The target is NLR family CARD domain-containing protein 3-like from Montipora, possibly a single domain of it.

Target sequence: MLDYLHLSWNKIDAAGAESLSEALKVNTCLTTLELSGNEIGSAGAESLSEALKVNTCLTTLDLGENLIDAAGSECLCEALKVNTCLTTLDLGENLIDAAGAECLSEALKVNTCLTTLHLRKNEIGSTGAESLSEALKVNTCLTALDLQWNKIDAAGAESLSEALKVNTCLTT

Starting antibody Fv, with heavy and light chains each numbered sequentially: VH: EVQLVESGGGLVQPGGSLRLSCAASGFTFNDYKMHWVRQAPGKGLEWVASIDLGSGSTYYADSVKGRFTISADTSKNTAYLQMNSLRAEDTAVYYCARDSDEIEGVDVFYYWGQGTLVTVSS VL: DIQMTQSPSSLSASVGDRVTITCRASQSSTTWLAWYQQKPGKAPKLLIYSVIKLASGVPSRFSGSRSGTDFTLTISSLQPEDFATYYCQQNEDNLFTFGQGTKVEIK

The two are predicted to dock like this:
């Protein structure tokens, strides 16, 4: 049985993401989907988010470097609020800003399945780090959060530090 | 309103030195990045140097490393570009620039001065 | 550092035309690409940052896109005030690189 599909570094756009989304809505075998380095965009992220709301098998989704901004992050956040299977989400090297981080923070406050979230090399900033810090104070599932290269300054680092004083789950 | 005003340009001989100033107003001069960008006559834009006013970190283009020094004096709300060992190819209009207030998490050249001309010629 | 090759170096167009300008990066991972507009005798003005995001006050006729290492600025319907020189610019590790520029002229 095919349990992973590697499509990284192709030219998959929003239409391709929509086609993959339709397949994911009915597929019960695929656990890993790697789509990094494509042209999915926020529209494609919206399509994949619709699949995530109903798919019960996918545990790992890599959407790194796909031009996903706050609008796409919002769609993914809505899916994360109801999805109970995804444990690893890679959104590194996208265009997620403080507004997108706020949406992810709201999802993390209620999601109990995601253990690894990569957000390296986005546009989160200190305001976005403060939003994520609020989620970390209540989230008990996330064990790894990658925020490298997000232009987080001392104020943002302080917010993360305060969250870490109460969070006992994050190891990385 | 944010204003940036360059000064200190002029004519200088090859091998000479010149210090440019960028007088800033309309914001607190302590948590932004300041940049110098130059444009040779009839040519494109070239980034020269940057300083993070908060951390004091400085960054330079390879073309000016070792010859140019960016600095700032927060008590005077002024950034500086010290240019030593000047060459003919350093002839350009020099602009200073600053990051946006509203675009966090990305370095952009949002506010610009009017530019000051440096001519390096015998 | 990353090299940016911008094309064309100039183009002539009429008001109402759709205009595209391409900037090719020497490396594929360039999420912090910006576009600037410069009119003669003026400082540059930020149009687009982060590949696709419009700066405040920039008309929606301007858009940015990426395919592989090719980044494109599109003006969907050229206006009289759009005749200018356009530059792409990339930021990597606090180092910045501009393309050579594209002059958009009246046909």
């Amino acid at each position: 049985m095919l349990d992973y599909l590697h499509l990284s570094w192709n030219k998959i756009d929003a239409a391709g993401a929509e086609s993959l989304s339709e397949a994911l809505k009915v597929n019960t075998c695929l656990t890993t989907l790697e789509l990094s380095g494509n042209e999915i965009g926020s529209a494609g992220a919206e399509s994949l988010s619709e699949a995530l709301k109903v798919n019960t098998c996918l545990t790992t989704l890599d959407l790194g470097e796909n031009l996903i901004d706050a609008a796409g992050s919002e769609c993914l956040c809505e899916a994360l609020k109801v999805n109970t299977c995804l444990t690893t989400l890679d959104l590194g090297e996208n265009l997620i800003d403080a507004a997108g981080a706020e949406c992810l923070s709201e999802a993390l406050k209620v999601n109990t399945c995601l253990t690894t979230l990569h957000l390296r090399k986005n546009e989160i900033g200190s305001t976005g780090a403060e939003s994520l810090s609020e989620a970390l104070k209540v989230n008990t599932c996330l064990t790894a959060l990658d925020l490298q290269w997000n232009k987080i300054d001392a104020a943002g680092a302080e917010s993360l530090s305060e969250a870490l004083k109460v969070n006992t789950c994050l190891t990385t | 309103e944010v204003q940036l005003v360059e000064s200190g340009g002029g004519l200088v001989q090859p091998g000479g030195s010149l210090r440019l100033s960028c007088a800033a107003s309309g914001f607190t001069f302590n948590d932004y990045k300041m940049h110098w960008v130059r444009q040779a006559p009839g040519k494109g834009l070239e980034w020269v140097a940057s300083i993070d006013l908060g951390s004091g970190s400085t960054y330079y283009a390879d073309s000016v490393k070792g010859r140019f020094t960016i600095s700032a004096d927060t008590s005077k709300n002024t950034a500086y570009l010290q240019m030593n060992s000047l060459r003919a190819e350093d002839t350009a209009v020099y602009y200073c620039a600053r990051d946006s207030d509203e675009i966090e998490g990305v370095d952009v050249f949002y506010y610009w001065g009017q530019g000051t001309l440096v001519t390096v010629s015998s | 550092d990353i090299q940016m090759t911008q094309s064309p170096s100039s183009l002539s167009a009429s008001v109402g035309d759709r205009v595209t300008i391409t900037c090719r990066a020497s490396q594929s991972s360039t999420t912090w690409l910006a576009w600037y507009q410069q009119k003669p005798g003026k400082a540059p003005k930020l149009l687009i940052y982060s590949v696709i995001k419009l700066a405040s006050g920039v008309p929606s006729r301007f858009s940015g896109s990426r395919s592989g290492t090719d980044f494109t600025l599109t003006i969907s319907s050229l206006q009289p005030e759009d005749f200018a020189t356009y530059y792409c610019q990339q930021n990597e590790d606090n180092l910045f690189t501009f393309g050579q520029g594209t002059k958009v002229e009246i046909k």

All structures and binding effects described here are computed predictions, not experimental observations.

## Mutant 1: heavy 57 and light 91

The first mutant swaps heavy serine 57 to asparagine and light asparagine 91 to glutamate. The predicted verdict is an improved binder.

Light Asn91, in CDR-L3, only grazes target Lys151, whereas Glu91 forms a salt bridge with it. Light Trp32 also comes to rest against that lysine, while light Arg66 loses its packing on target Leu67 and light Gly68 its backbone hydrogen bond to target Glu39. Heavy 57, in CDR-H2, makes no lasting contact in either form. The new charge pair is the likeliest explanation, although neither swap is tested alone. Both enter the parent sequence, the best design so far.

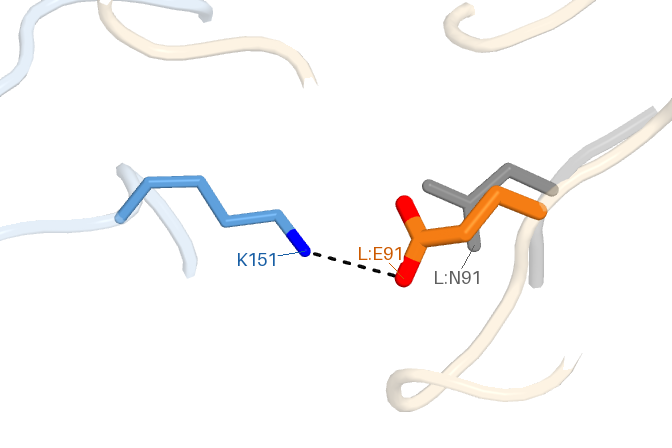
Light asparagine 91 to glutamate beside target Lys151, with the old side chain gray, the new one orange and target residues blue. These views use one predicted model apiece and draw its polar contacts as dashes; the text counts only contacts that most of the models share.

## Mutant 2: light 92 and 94

Light glutamate 92 to aspartate, together with light asparagine 94 to glycine, is flagged as probably making little difference to predicted affinity.

Both positions lie in CDR-L3. Neither acid at 92 holds a steady contact, and glycine at 94 gives up only a glancing touch on target Lys151, so there seems to be little to lose. The parent sequence stays as it is.

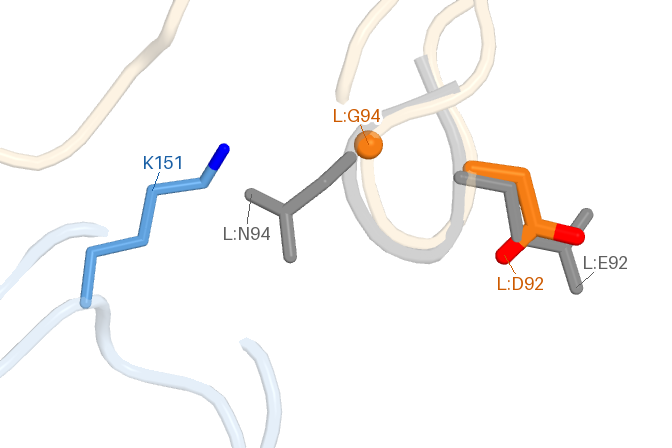
Light glutamate 92 to aspartate and light asparagine 94 to glycine, shown with target Lys151.

## Mutant 3: heavy 105

Compared with the parent sequence, heavy glycine 105 to proline produces far looser predicted binding.

Gly105, in CDR-H3, lightly brushes target Asn122, Glu123, Gly125, Asn150 and Lys151. With proline, the complex cannot be modelled with confidence. Proline adds a ring, restricts the backbone and removes an amide hydrogen, any of which could disturb a loop lying so close to the target. Glycine stays.

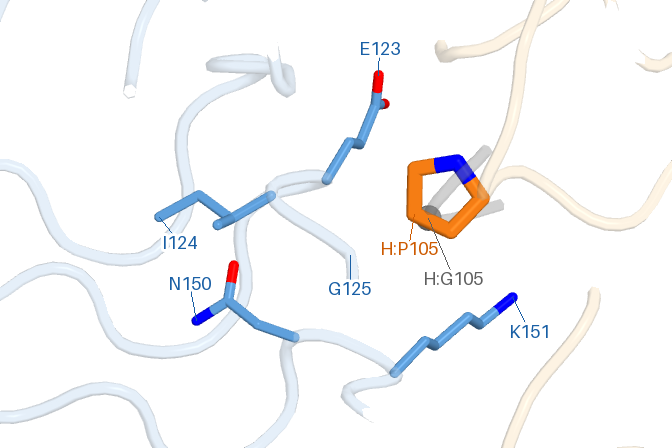
Heavy glycine 105 to proline among target Glu123, Ile124, Gly125, Asn150 and Lys151.

## Mutant 4: heavy 105 and light 51

Swapping heavy glycine 105 to alanine and light valine 51 to isoleucine increases the binder's predicted affinity.

The methyl group of heavy Ala105 packs against target Glu123, where glycine barely reached. Light Ile51, in CDR-L2, lies against target Leu67 just as valine did. Heavy Asp107 loses some packing on target Lys151. Filling a small gap at 105 plausibly helps, but this mutant cannot divide the credit. Both swaps are carried forward.

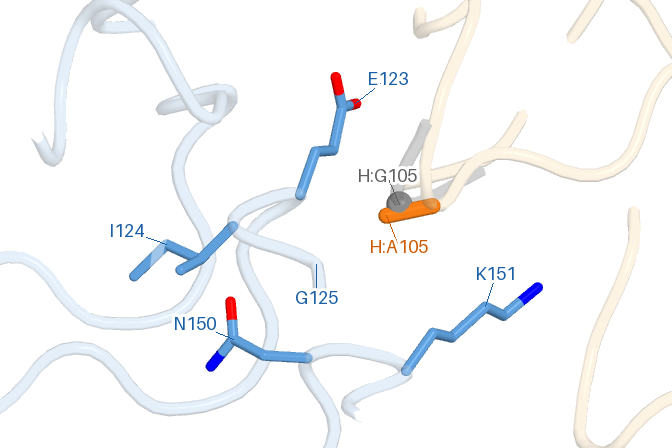
Heavy glycine 105 to alanine among target Glu123, Ile124, Gly125, Asn150 and Lys151.

## Mutant 5: light 50

Light serine 50 to threonine appears, in the prediction, to be strongly unfavorable to binding.

Ser50, in CDR-L2, hydrogen-bonds to target Glu123. Threonine keeps that bond and adds packing against target Leu95 and Glu123, so the contacts do not explain the loss. Its extra methyl group may crowd a snug site. Serine is retained.

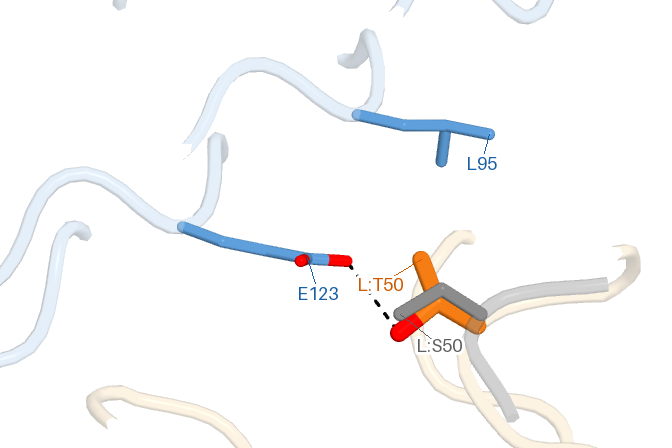
Light serine 50 to threonine beside target Leu95 and Glu123.

## Mutant 6: light 29

For light serine 29 to threonine, the computed verdict is a roughly equivalent binder.

Ser29, in CDR-L1, skims target Glu93 and Lys121, and threonine skims target Glu65 instead. Light Trp32 loses its packing on target Lys151 without evident cost. The swap that is so costly at light 50 is tolerated here, probably because this position is only loosely engaged. The parent sequence is unchanged.

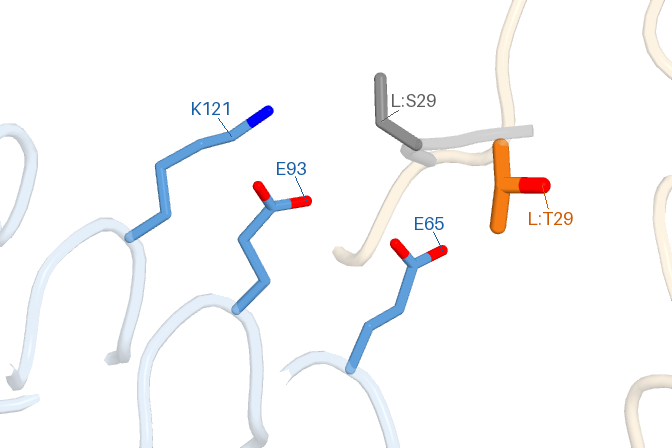
Light serine 29 to threonine near target Glu65, Glu93 and Lys121.

## Mutant 7: heavy 105

Heavy alanine 105 to methionine is flagged for a large predicted loss of affinity.

Alanine packs on target Glu123, but methionine yields no reliable bound structure. A space that suits a methyl group is probably too shallow for a long side chain, even a flexible one. Alanine remains.

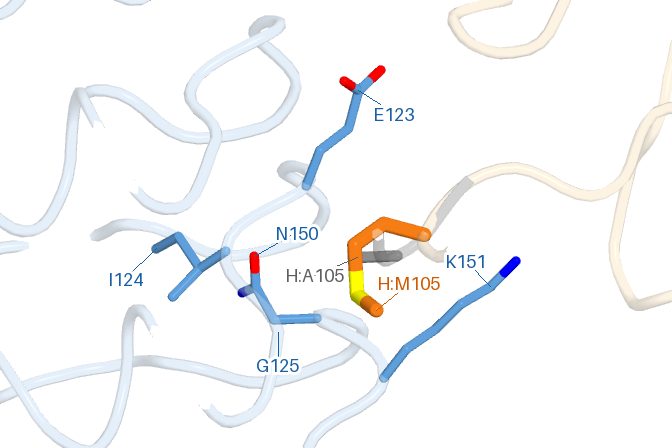
Heavy alanine 105 to methionine among target Glu123, Ile124, Gly125, Asn150 and Lys151.

## Mutant 8: heavy 105

Relative to the parent sequence, heavy alanine 105 to asparagine gives looser predicted binding.

Asparagine keeps the packing on target Glu123, extends it to Gly125, and hydrogen-bonds to the backbone of Glu123 and Ile124. Light Arg66 also gains a bond to the backbone of target Glu65. However, neighboring heavy Glu104 loses its hydrogen bonds to the backbone of target Ser126 and Thr127 and to the Thr127 side chain. The larger residue seems to make its own contacts by displacing a more valuable neighbor, and it is not adopted.

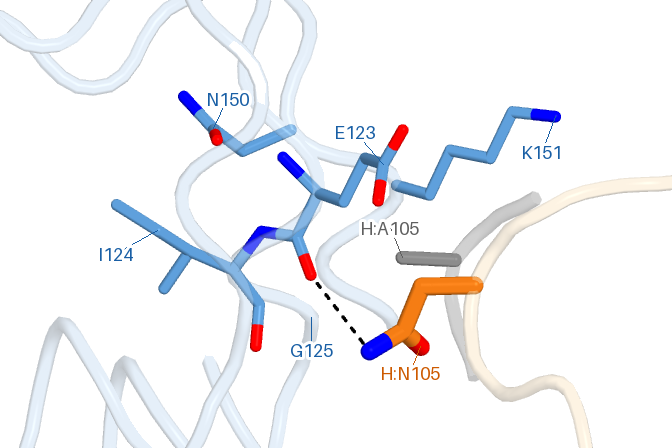
Heavy alanine 105 to asparagine among target Glu123, Ile124, Gly125, Asn150 and Lys151.

## Mutant 9: light 32

Within the binder, light tryptophan 32 to arginine raises the predicted affinity for the target.

Trp32, in CDR-L1, packs against target Lys121, Glu123 and Lys151. Arginine keeps the packing on Lys151 and hydrogen-bonds to the backbone of target Asn122 and Trp149. Two further hydrogen bonds appear, from light Ser29 to target Glu65 and from light Asn94 to target Lys151.

Arginine's long reach and multiple donors suit backbone carbonyls in the target's loops. These bonds apparently outweigh the like charge of nearby Lys151, perhaps because heavy Asp107 and light Glu91 offset it. Arg32 joins the parent sequence.

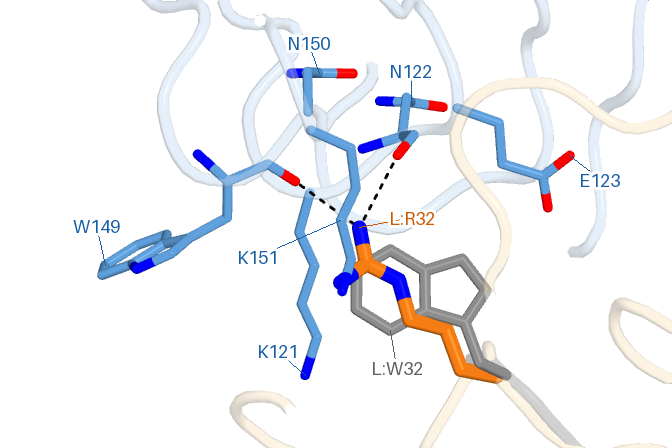
Light tryptophan 32 to arginine among target Lys121, Asn122, Glu123, Trp149, Asn150 and Lys151.

## Mutant 10: heavy 105

Placed in the parent sequence, heavy alanine 105 to leucine is predicted to be highly unfavorable to binding.

Alanine now packs against both target Glu123 and Lys151, whereas leucine leaves no convincing model of the complex. As with methionine and asparagine, the likely difficulty is size. Alanine is kept.

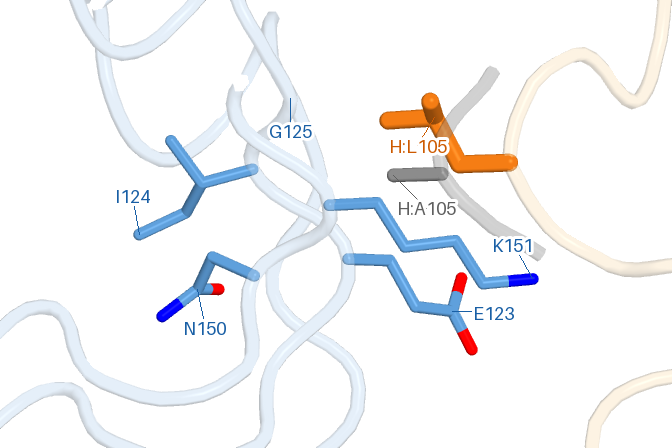
Heavy alanine 105 to leucine among target Glu123, Ile124, Gly125, Asn150 and Lys151.

## Mutant 11: light 51 and 92

This mutant swaps light isoleucine 51 to valine and light glutamate 92 to aspartate. The predicted verdict is a binder about equal to the parent sequence.

Valine still packs on target Leu67. Light Glu92 has by now acquired a salt bridge to target Lys121, which the shorter aspartate barely reaches, and light Thr31 loses its packing on target Glu93. Neither contact seems essential. The tolerance of valine also hints that heavy Ala105 drives the gain in mutant 4, though the second swap here prevents a clean test. Neither swap is carried forward.

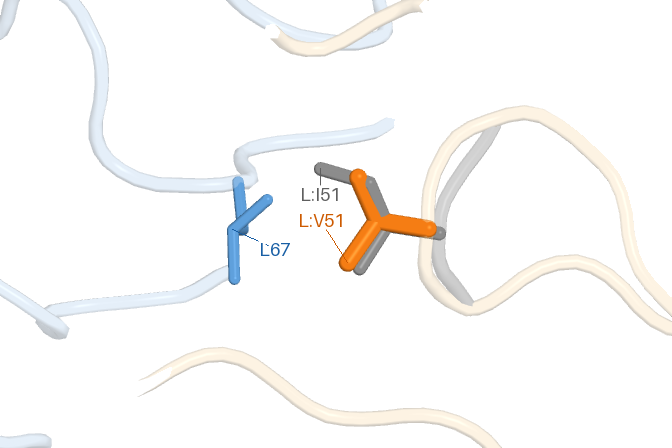
Light isoleucine 51 to valine beside target Leu67.

## Mutant 12: heavy 104 and light 53

Heavy glutamate 104 to serine, paired with light lysine 53 to leucine, is flagged for a steep fall in predicted affinity.

Heavy Glu104, in CDR-H3, packs on target Gly125 and hydrogen-bonds to Ser126 and Thr127 at the start of a helix, where exposed backbone amides welcome a negative charge. Serine holds no stable contact there. Light Lys53, in CDR-L2, forms a salt bridge with target Glu123, packs on Leu95 and bonds to its backbone, while leucine merely grazes target Asp69 and Glu123. Heavy Ala105 also loses its packing on target Lys151. Two polar anchors disappear at once, so their shares of the loss are unknown. The parent sequence stands.

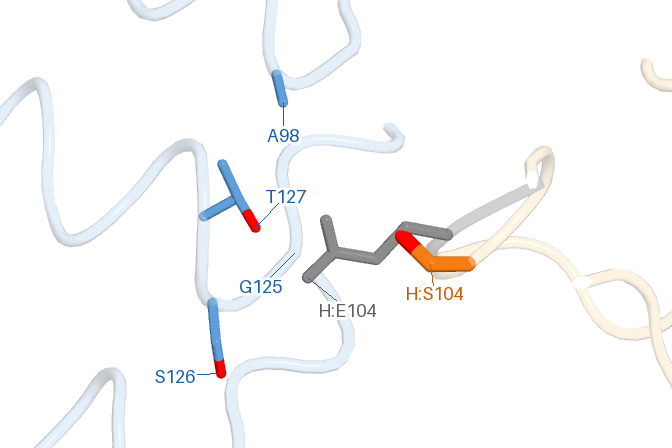
Heavy glutamate 104 to serine near target Ala98, Gly125, Ser126 and Thr127.

## Mutant 13: heavy 104 and light 51

Against the parent sequence, heavy glutamate 104 to asparagine with light isoleucine 51 to threonine produces weaker modelled binding.

Asparagine, shorter and uncharged, makes none of glutamate's contacts, while threonine still packs on target Leu67. CDR-L1 shifts its contacts too: light Thr31 moves from target Glu93 and Leu95 to Glu65, and light Arg32 trades its bond to the backbone of target Trp149 for bonds to the backbone of target Asn94 and Lys121. Losing the grip on the helix is a plausible cause, consistent with mutants 8 and 12, but threonine may contribute. Both swaps are set aside.

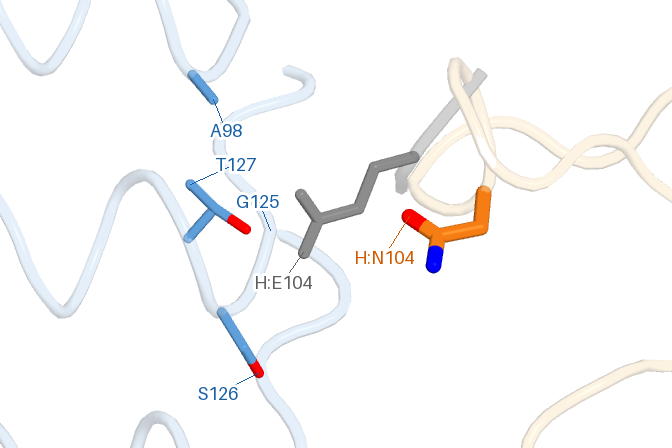
Heavy glutamate 104 to asparagine near target Ala98, Gly125, Ser126 and Thr127.

## Mutant 14: light 32 and 53

Swapping light arginine 32 to isoleucine and light lysine 53 to valine sharply decreases predicted affinity.

No trustworthy bound arrangement emerges. These branched hydrocarbon side chains cannot reproduce arginine's bonds to the backbone of target Asn122 and Trp149, or lysine's salt bridge to target Glu123. Either loss could be responsible, and the parent sequence is retained.

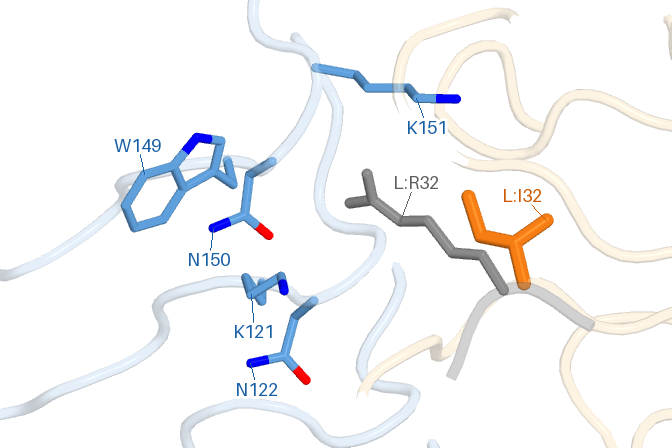
Light arginine 32 to isoleucine among target Lys121, Asn122, Trp149, Asn150 and Lys151.

## What the target asks of a binder

The best design is mutant 9, which has a confidently modelled interface and is predicted to bind far better than the start. It carries heavy Asn57 and Ala105 with light Arg32, Ile51 and Glu91.

Final sequence: VH: EVQLVESGGGLVQPGGSLRLSCAASGFTFNDYKMHWVRQAPGKGLEWVASIDLGSGNTYYADSVKGRFTISADTSKNTAYLQMNSLRAEDTAVYYCARDSDEIEAVDVFYYWGQGTLVTVSS VL: DIQMTQSPSSLSASVGDRVTITCRASQSSTTRLAWYQQKPGKAPKLLIYSIIKLASGVPSRFSGSRSGTDFTLTISSLQPEDFATYYCQQEEDNLFTFGQGTKVEIK

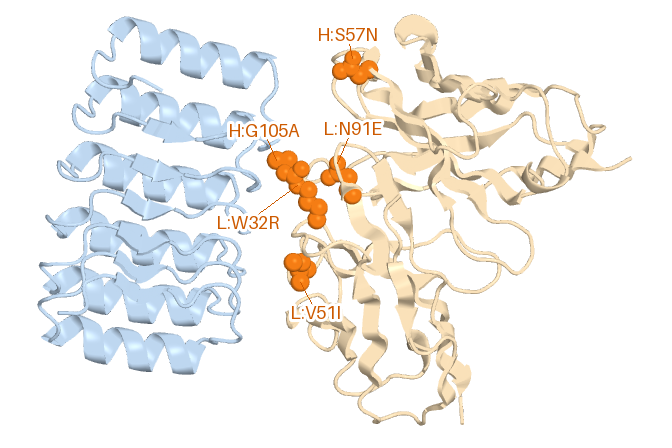
The final complex, with the target pale blue, the binder pale orange and side chains that differ from the start as orange spheres.

The predictions favor an interface centered on target Glu123, Lys151 and the helix start at Ser126 and Thr127. Glu123 is met by light Ser50 and Lys53, with packing from heavy Ala105 and Val106. Lys151 is met by two acids, heavy Asp107 and light Glu91. The helix start appears to want the length and charge of heavy Glu104, and the neighboring loop backbone suits the hydrogen-bond donors of light Arg32. Light Ile51 and Ile52 supply nonpolar cover for target Leu67 and Leu95, while light framework residues Arg66 and Ser67 engage target Glu65 and Glu39.

Conservative swaps appear tolerable at light 29, 51 and 92, as does glycine at light 94. The predictions disfavor proline or bulk beyond alanine at heavy 105, and even one added methyl group at light 50. They also argue against shortening and neutralizing heavy Glu104 or making light Lys53 nonpolar, although those swaps are tested only in pairs. Added contacts are not enough in themselves: the favored side chains fit the available space and leave the neighboring anchors in place.